The target is a response regulatory domain-containing protein from a Gemmatimonadota bacterium.

Target sequence: MLIVMPEQWRRALLRAALREVGYDAIGARGIAEAQLIRAVVPDRGTVRVIIVDQAALGTGGLSRFAALRERHENPRTILLARATVDAPKGPWDRVLRRPVSIEQIVAAVRSLVPLPQRARAPID

Starting minibinder sequence: MSEEEEFDEELARRLVRYLAPYYLDSLSDSLESFFEDYRKFKKSGKPSKRLKRLFNKLRKALIEKDEEDFERYRRRR

Here is the predicted structure of the unmutated complex.
Amino acid sequence: MLIVMPEQWRRALLRAALREVGYDAIGARGIAEAQLIRAVVPDRGTVRVIIVDQAALGTGGLSRFAALRERHENPRTILLARATVDAPKGPWDRVLRRPVSIEQIVAAVRSLVPLPQRARAPID
Amino acid sequence: MSEEEEFDEELARRLVRYLAPYYLDSLSDSLESFFEDYRKFKKSGKPSKRLKRLFNKLRKALIEKDEEDFERYRRRR
């Protein structure tokens, strides 16, 4: 999966949390950087979920995000929206409004792309 | 958020939770020291100088891993 989030620390922590649960996750600071990631990676498969921070969407961000989605064959999408009601309309399968915890984001991912028959390690 | 002097009990707990399986091969000694000092902090209520240093070291390593993963799989152009 792909995480598009400008804040370095929170992006790195979310990536680690998703990998601990069993998802393979790559982080990028913005949509332009995310477009540099290969569509197919031999060892990691395809992107099935994109998590995008509303802060990454800037001017023209929705059209660039649509191109990113299309490049990965339109994966499921989670928007991390600001606390206000100004979430942009878009191809969101889930919209999570701040404040949102890492655990809530992981739960949303699990609801959209369940892990296969693999036993899950307990999470505290 | 500040980048350089951040010690936060909740973030430290998340580091404990998420680092154990993720960084075992490259940070194992630092993780052991971090867990030891974290336990002392929970008892005393005051983070030691070593705990703050290890917290920032582990935070930096996690950021570097995120960036390395991106660079490994990016196209050159």
């Amino acid at each position: 999966m792909l995480i598009v989030m400008p804040e370095q620390w929170r992006r790195a922590l979310l990536r680690a949390a998703l990998r601990e649960v069993g998802y393979d996750a790559i982080g990028a600071r913005g949509i332009a950087e995310a477009q540099l990631i290969r569509a197919v990676v031999p060892d990691r498969g395809t992107v099935r979920v994109i998590i995008v921070d509303q802060a990454a969407l800037g001017t023209g961000g929705l059209s660039r995000f649509a191109a990113l989605r299309e490049r990965h064959e339109n994966p499921r999408t989670i928007l991390l929206a600001r606390a206000t009601v100004d979430a942009p309309k878009g191809p969101w399968d889930r919209v999570l409004r701040r404040p949102v915890s890492i655990e809530q984001i992981v739960a949303a991912v699990r609801s959209l792309v369940p892990l296969p028959q693999r036993a899950r390690a307990p999470i505290d | 958020m500040s980048e350089e002097e951040e010690f936060d009990e909740e973030l430290a707990r998340r580091l404990v939770r998420y680092l154990a399986p993720y960084y075992l091969d490259s940070l194992s000694d630092s993780l052991e020291s971090f867990f030891e000092d974290y336990r002392k902090f929970k008892k005393s209520g005051k983070p030691s100088k070593r705990l703050k240093r290890l917290f920032n070291k582990l935070r930096k390593a996690l950021i570097e891993k995120d960036e390395e993963d991106f660079e490994r799989y990016r196209r050159r152009r």

Every structure here, and every judgement of whether a mutation raises, lowers or preserves binding, is computed rather than measured.

## Round 1: L11 and Y73

Together, L11->Y and Y73->R weaken predicted affinity for the target. In the parent sequence, the best design so far, L11 on helix 1 rests on target L13, while Y73 on helix 3 lies against target I26, V41 and R44. The mutant cannot be placed reliably, so its contacts are unknown. An arginine beside target R44 may be repelled, but either mutation could be responsible.

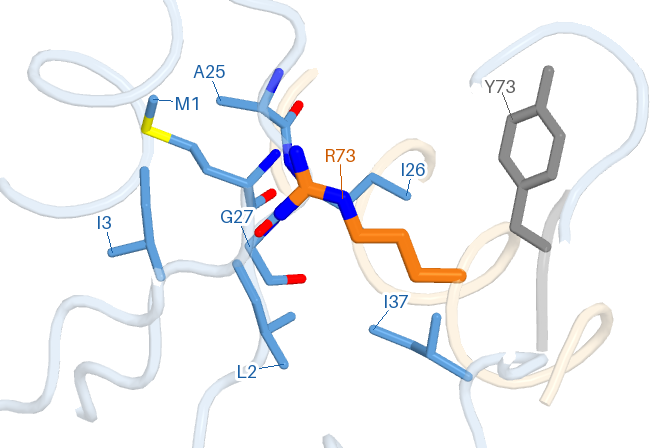
Y73->R overlaid on the parent pose near target I26 and I37, with the old side chain gray, the new one orange and target residues blue. Only one of the repeated predictions is pictured each time, with dashes for its possible hydrogen bonds; the text follows the consensus of the predictions, so the two can differ.

## Round 2: D66 and R74

The binder is altered by D66->E and R74->F, and its modelled grip loosens. On helix 3, D66 forms a salt bridge with target R11 and touches target A12 and R15, while R74 leans on target L36. Glutamate keeps the charge with a longer reach, and phenylalanine replaces a charge with a ring. With no trustworthy model of the mutant complex, the cause stays open.

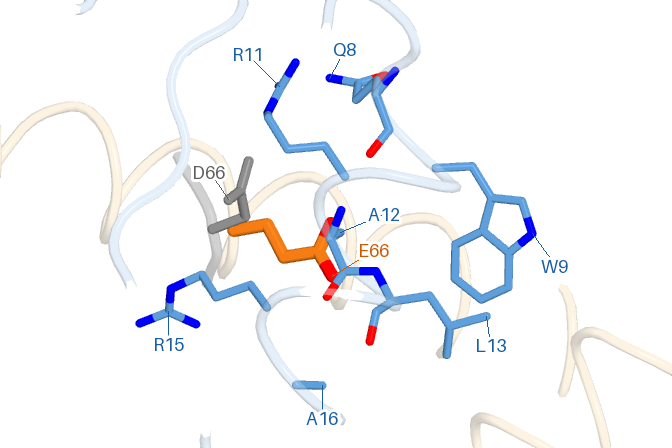
D66->E superposed on the parent pose, beside target R11, A12 and R15.

## Round 3: L62

Bearing L62->Y, the binder is predicted to bind less strongly. This helix 3 leucine nestles among target W9, A12, L13 and A16, a nonpolar helix face. The mutant's placement is uncertain, but alanines let helices approach closely, and a large ring with a polar tip probably fits that space poorly.

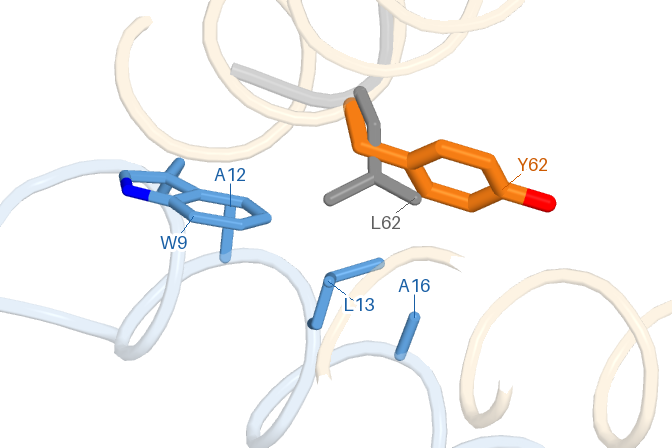
L62->Y among target W9, A12, L13 and A16.

## Round 4: F70

F70->T lowers computed affinity. From helix 3, the parent's phenyl ring covers target A28, E33 and I37. No dependable pose emerges for the mutant; presumably threonine is too short and polar to cover the same surface, and it is also less at home in a helix.

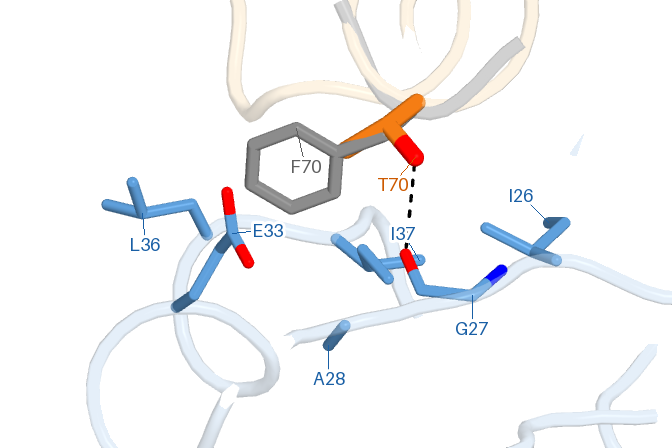
F70->T facing target A28, E33 and I37.

## Round 5: E67 and F70

With E67->T and F70->N, the predicted hold on the target slackens. The parent's E67, also on helix 3, hydrogen-bonds to target Q8, and the mutant is too uncertainly placed to show what replaces that bond. Swapping F70 for a small polar residue echoes round 4, although E67->T may contribute too.

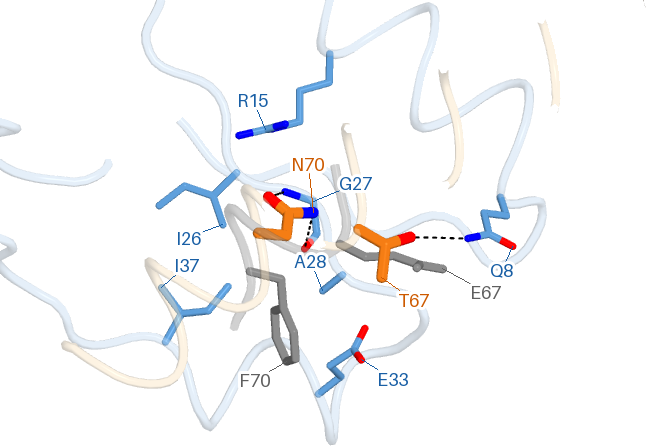
F70->N and E67->T with target Q8, A28, E33 and I37.

## Round 6: Y18 and R59

Carrying Y18->L and R59->Y, the binder is expected to bind more weakly. Y18 on helix 1 lies over target L13 and A17, and R59 on helix 3 runs alongside target W9. Both replacements could in principle suit nonpolar surface, so shape may be the problem, but there is no reliable mutant pose to check.

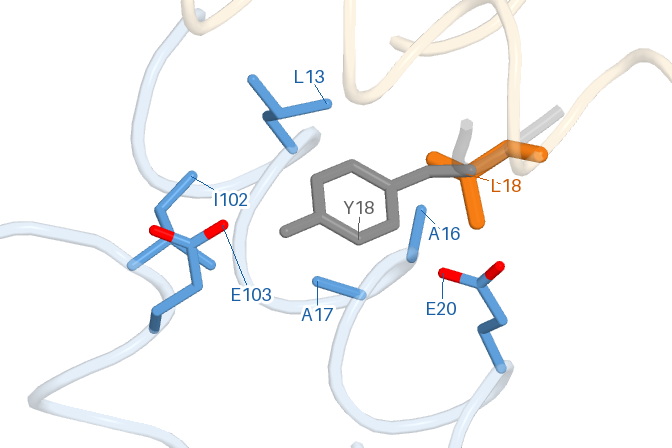
Y18->L near target L13, A16, A17 and E20.

## Round 7: I63 and D69

The pair I63->E and D69->N reduces predicted affinity. On helix 3, I63 contacts target Q8 and W9, and D69 forms salt bridges with target R15 and R44. One mutation brings charge to a nonpolar contact, and the other removes it from between two arginines. Either could hurt, and the mutant's binding mode is unresolved.

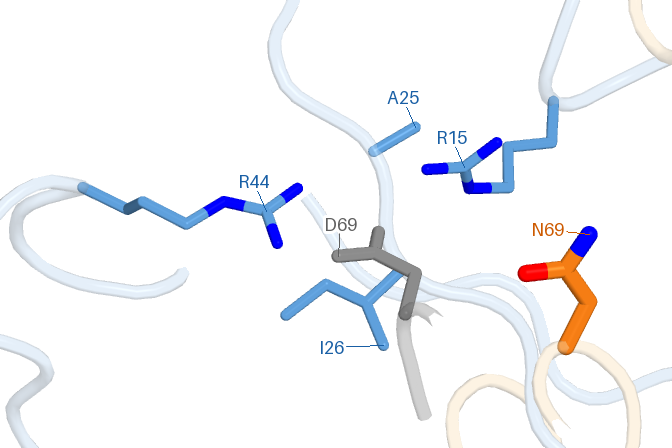
D69->N overlaid on the parent pose, with target R15 and R44.

## Round 8: D66

The binder takes D66->Y alone, and its computed grip loosens. Tyrosine cannot reproduce the aspartate's salt bridge with target R11, and it needs far more room against target A12 and R15. Crowding is a plausible cause, though only an inference, since the mutant settles into no convincing pose.

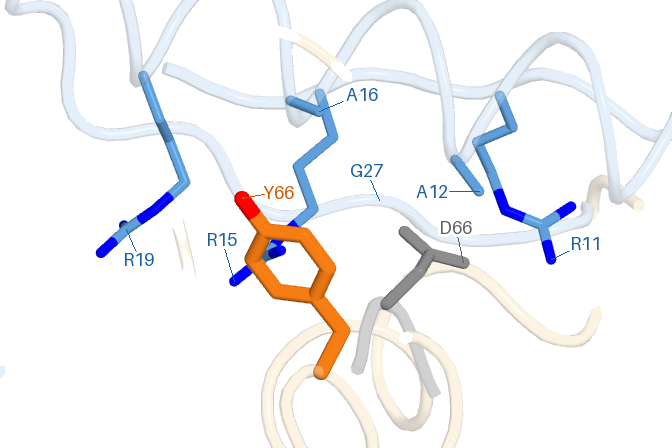
D66->Y superposed on the parent pose, near target R11, A12 and R15.

## Round 9: Y18, L62 and D66

Bearing Y18->W, L62->T and D66->G, the binder is predicted to bind less strongly. In the parent, all three positions face the target helix running through R11, A12, L13 and A17. Threonine offers less nonpolar surface, glycine tends to destabilize helices, and tryptophan adds bulk. The mutant's contacts are uncertain, and these effects cannot be separated.

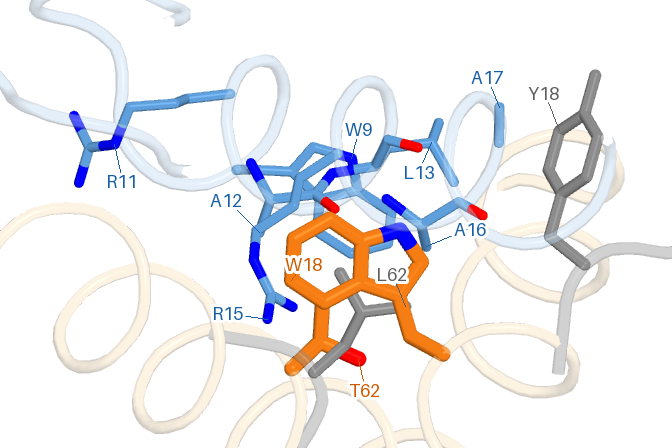
Y18->W and L62->T overlaid on the parent pose, along target W9, A12, L13 and A17.

## Round 10: R77

R77->Q greatly improves predicted affinity. The binder's C-terminal arginine has no lasting contact, whereas glutamine lies against target R38 and hydrogen-bonds to it. Removing a positive charge probably lets the arginine-rich tail approach that target arginine.

Other contacts shift too. Binder R76 gains a salt bridge with target D43, binder Y73 reaches target I37 and binder R17 meets target E20. Binder R75 releases target L36 and leaves the like charge of target R71. This mutant becomes the parent sequence.

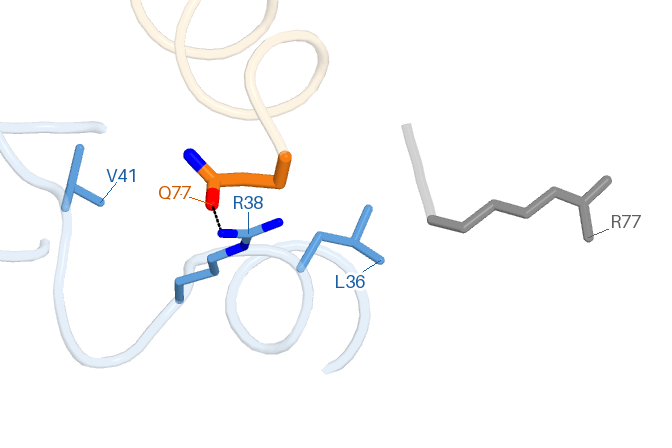
R77->Q with the old binder overlaid on the new pose, beside target L36, R38 and V41.

## Round 11: Y22

The binder is altered by Y22->F, which loosens its modelled grip. This loop tyrosine only grazes target R15 and R19, and phenylalanine keeps no stable contact. Nearby, binder Y18 comes away from target L13, A17 and E20, which apparently outweighs new contacts from binder F55 to target W9 and binder Y73 to target R44. The hydroxyl may help position the end of helix 1.

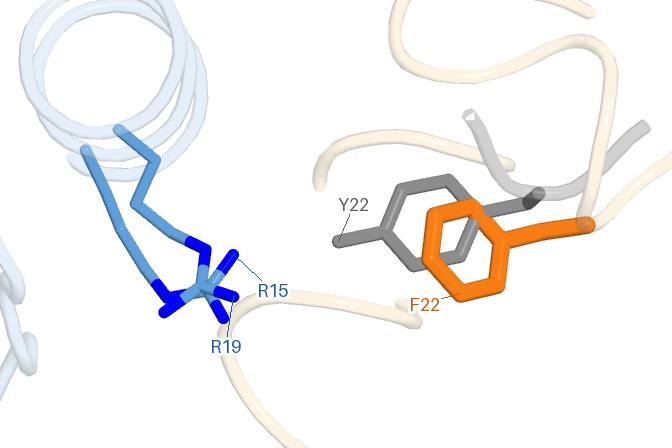
Y22->F near target R15 and R19.

## Round 12: S2, R14 and E67

With S2->V, R14->K and E67->R, the binder is predicted to bind more strongly. Near the N-terminus, V2 just brushes target Q8, and K14 on helix 1 preserves the salt bridge with target E103. Position 67 trades its hydrogen bond to target Q8 for a salt bridge with target E33 and contact with target R29, despite the positive charges of target R11 and R29. Binder F70 slips off target A28.

The new salt bridge is an attractive explanation, but no variant isolates it. All three mutations enter the parent sequence.

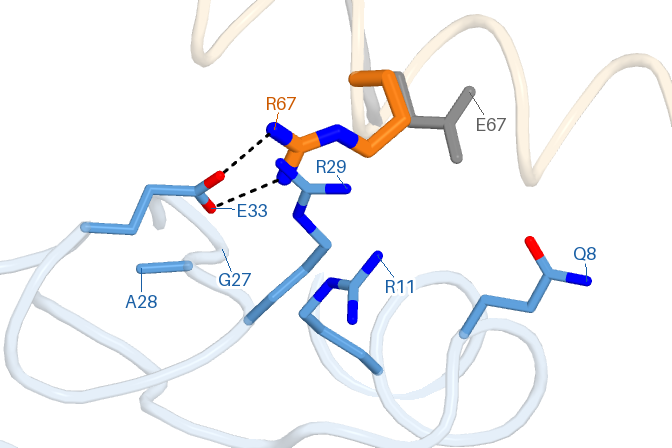
E67->R among target Q8, R11, R29 and E33.

## Round 13: Y22 and F70

Y22->M with F70->Y sharply weakens computed affinity. Locally, both look productive: M22 reaches target E20, while Y70 adds target I26 and A28 and hydrogen-bonds to the backbone of target E33. Helix 1, however, changes partners. Binder L11 loses target L13, and binder R17 leaves target E20 to replace binder K14 at target E103. That rearrangement may be the cost, though it cannot be pinned on either mutation.

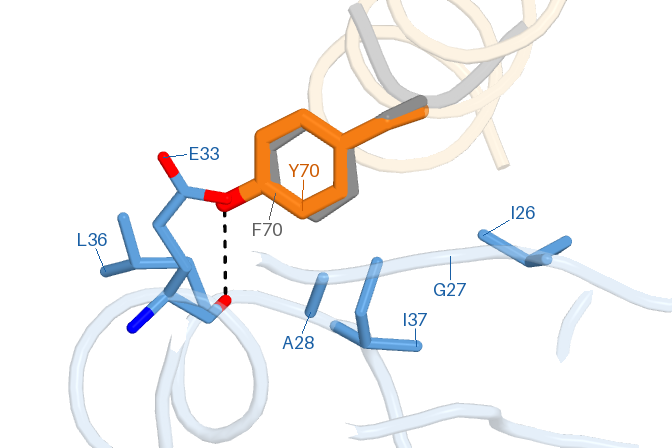
F70->Y against target I26, A28, E33 and I37.

## Round 14: D37 and R74

The binder receives D37->E and R74->V, and its predicted grip tightens. Binder position 37, on helix 2, stays clear of the target with either acid. V74 only skims target L36, where the arginine made fuller contact, and binder F70 regains target A28. Shedding positive charge near an arginine-rich surface might help, but the contacts explain little. Both mutations join the parent sequence.

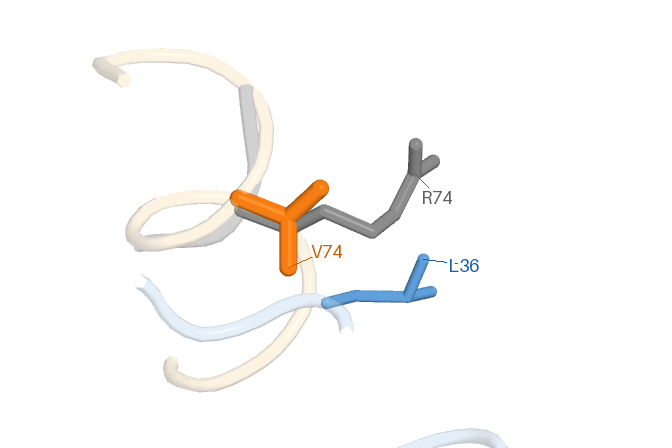
R74->V beside target L36.

## Round 15: P21

Bearing P21->I, the binder is expected to bind less strongly. Neither residue at this loop position holds a contact with the target, so the interface offers no explanation. Proline's restricted backbone may help shape the loop after helix 1.

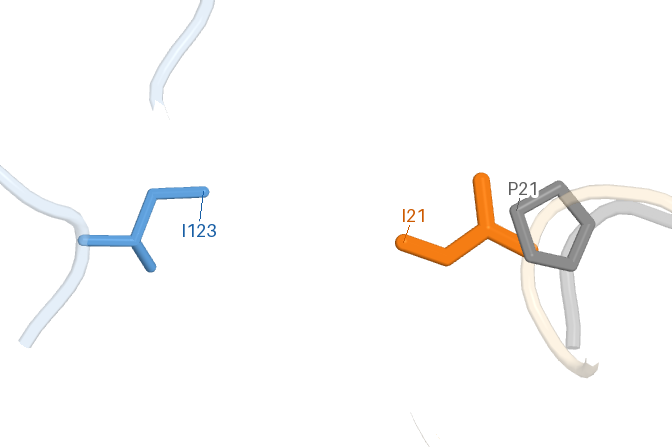
P21->I with target I123.

## Round 16: L62 and Q77

Combining L62->V and Q77->Y greatly reduces predicted affinity. The shorter valine keeps target A12 and touches target W9, but loses target L13 and A16. Y77 retains a backbone hydrogen bond with target R38 and reaches target V41 and D43, giving up glutamine's contacts with target L36 and I37. Binder F70 also loses target A28. Poorer packing at either site could account for the drop.

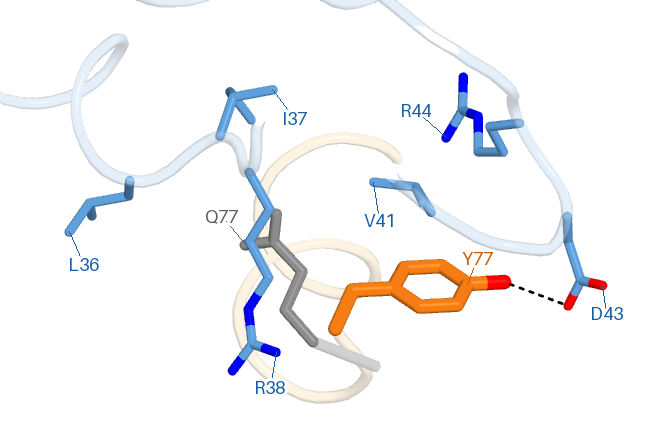
Q77->Y among target L36, I37, R38, V41 and D43.

## Round 17: Y22 and D66

After Y22->F and D66->S, the modelled grip is far looser. In the parent, Y22 lightly touches target R15 and R19, and D66 pairs with target R11. The mutant cannot be positioned with confidence. Y22->F is already unfavorable alone in round 11, so this loss cannot simply be assigned to the serine.

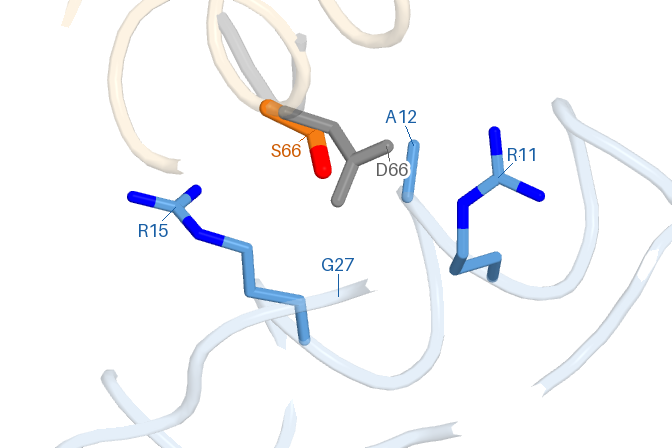
D66->S near target R11, A12 and R15.

## Round 18: L11 and D66

Carrying L11->T and D66->S, the binder is predicted to bind with about the same strength. T11 keeps target W9 but loses target L13. S66 retains only target A12, without the salt bridge to target R11. Elsewhere, binder E5 meets target W9 and binder E10 approaches the like-charged target E103. The salt bridge from position 66 thus looks dispensable here, unless the other changes compensate. The parent sequence is unchanged.

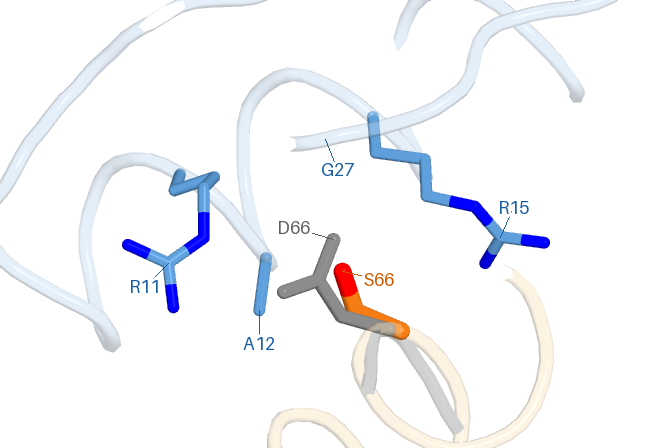
D66->S with target R11, A12, R15 and G27.

## Round 19: L15 and I63

L15->F together with I63->V markedly weakens predicted affinity. Both positions keep their partners: target W9 for F15 on helix 1, and target Q8 and W9 for V63. Farther along, binder R17 loses its salt bridge with target E20, and binder Y18 loses target A16. Changing side-chain volume around the tryptophan may displace helix 1, though neither mutation is tested alone.

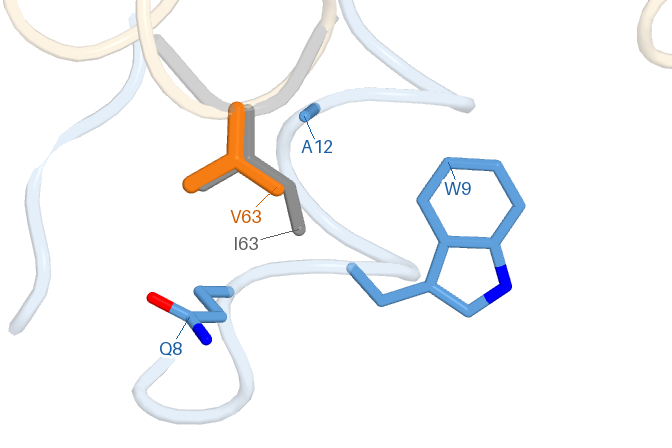
I63->V beside target Q8, W9 and A12.

## The final design

The best design is the parent sequence from round 14, carrying S2->V, R14->K, D37->E, E67->R, R74->V and R77->Q. It is predicted to bind far better than the start, with a confidently modelled interface.

Final sequence: MVEEEEFDEELARKLVRYLAPYYLDSLSDSLESFFEEYRKFKKSGKPSKRLKRLFNKLRKALIEKDREDFERYVRRQ

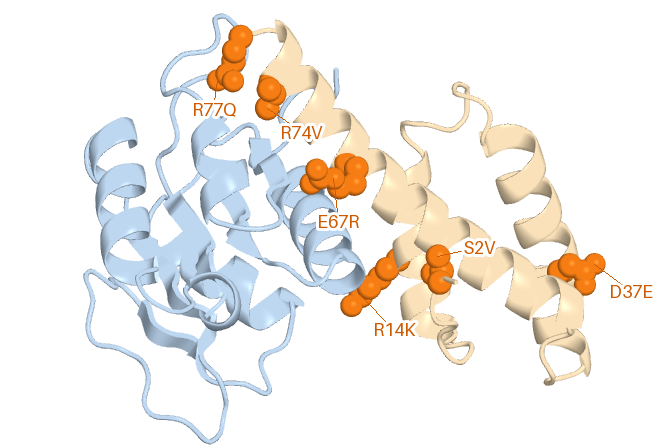
The whole final complex, with the target pale blue, the binder pale orange and side chains that differ from the start as orange spheres.

## What this target wants

The predictions favor closely fitted nonpolar side chains on the target helix bearing W9, A12, L13 and A16. Binder L11, L15, R59 and I63 surround the tryptophan, with L62 and Y18 continuing along the helix. Leucine is preferred at 62, where every variant carrying a larger or smaller residue fares worse. Toward the C-terminus, the aromatic rings of binder F70 and Y73 cover target I26 and I37.

Around this packing, the models favor complementary charges: binder D69 with target R15 and R44, and binder K14, R17, R67 and R76 with target E103, E20, E33 and D43, respectively. Binder position 66 seems to suit a small residue, either aspartate or, in one combination, serine. The clearest single predicted gain is a neutral, hydrogen-bonding glutamine at binder position 77, beside target R38.

On the binder, the predictions argue against arginine at 77, bulk at 62 or 66, small polar residues at 70, and resizing 15 and 63 together. They also favor keeping loop residues P21 and Y22, which matter despite making little or no contact with the target.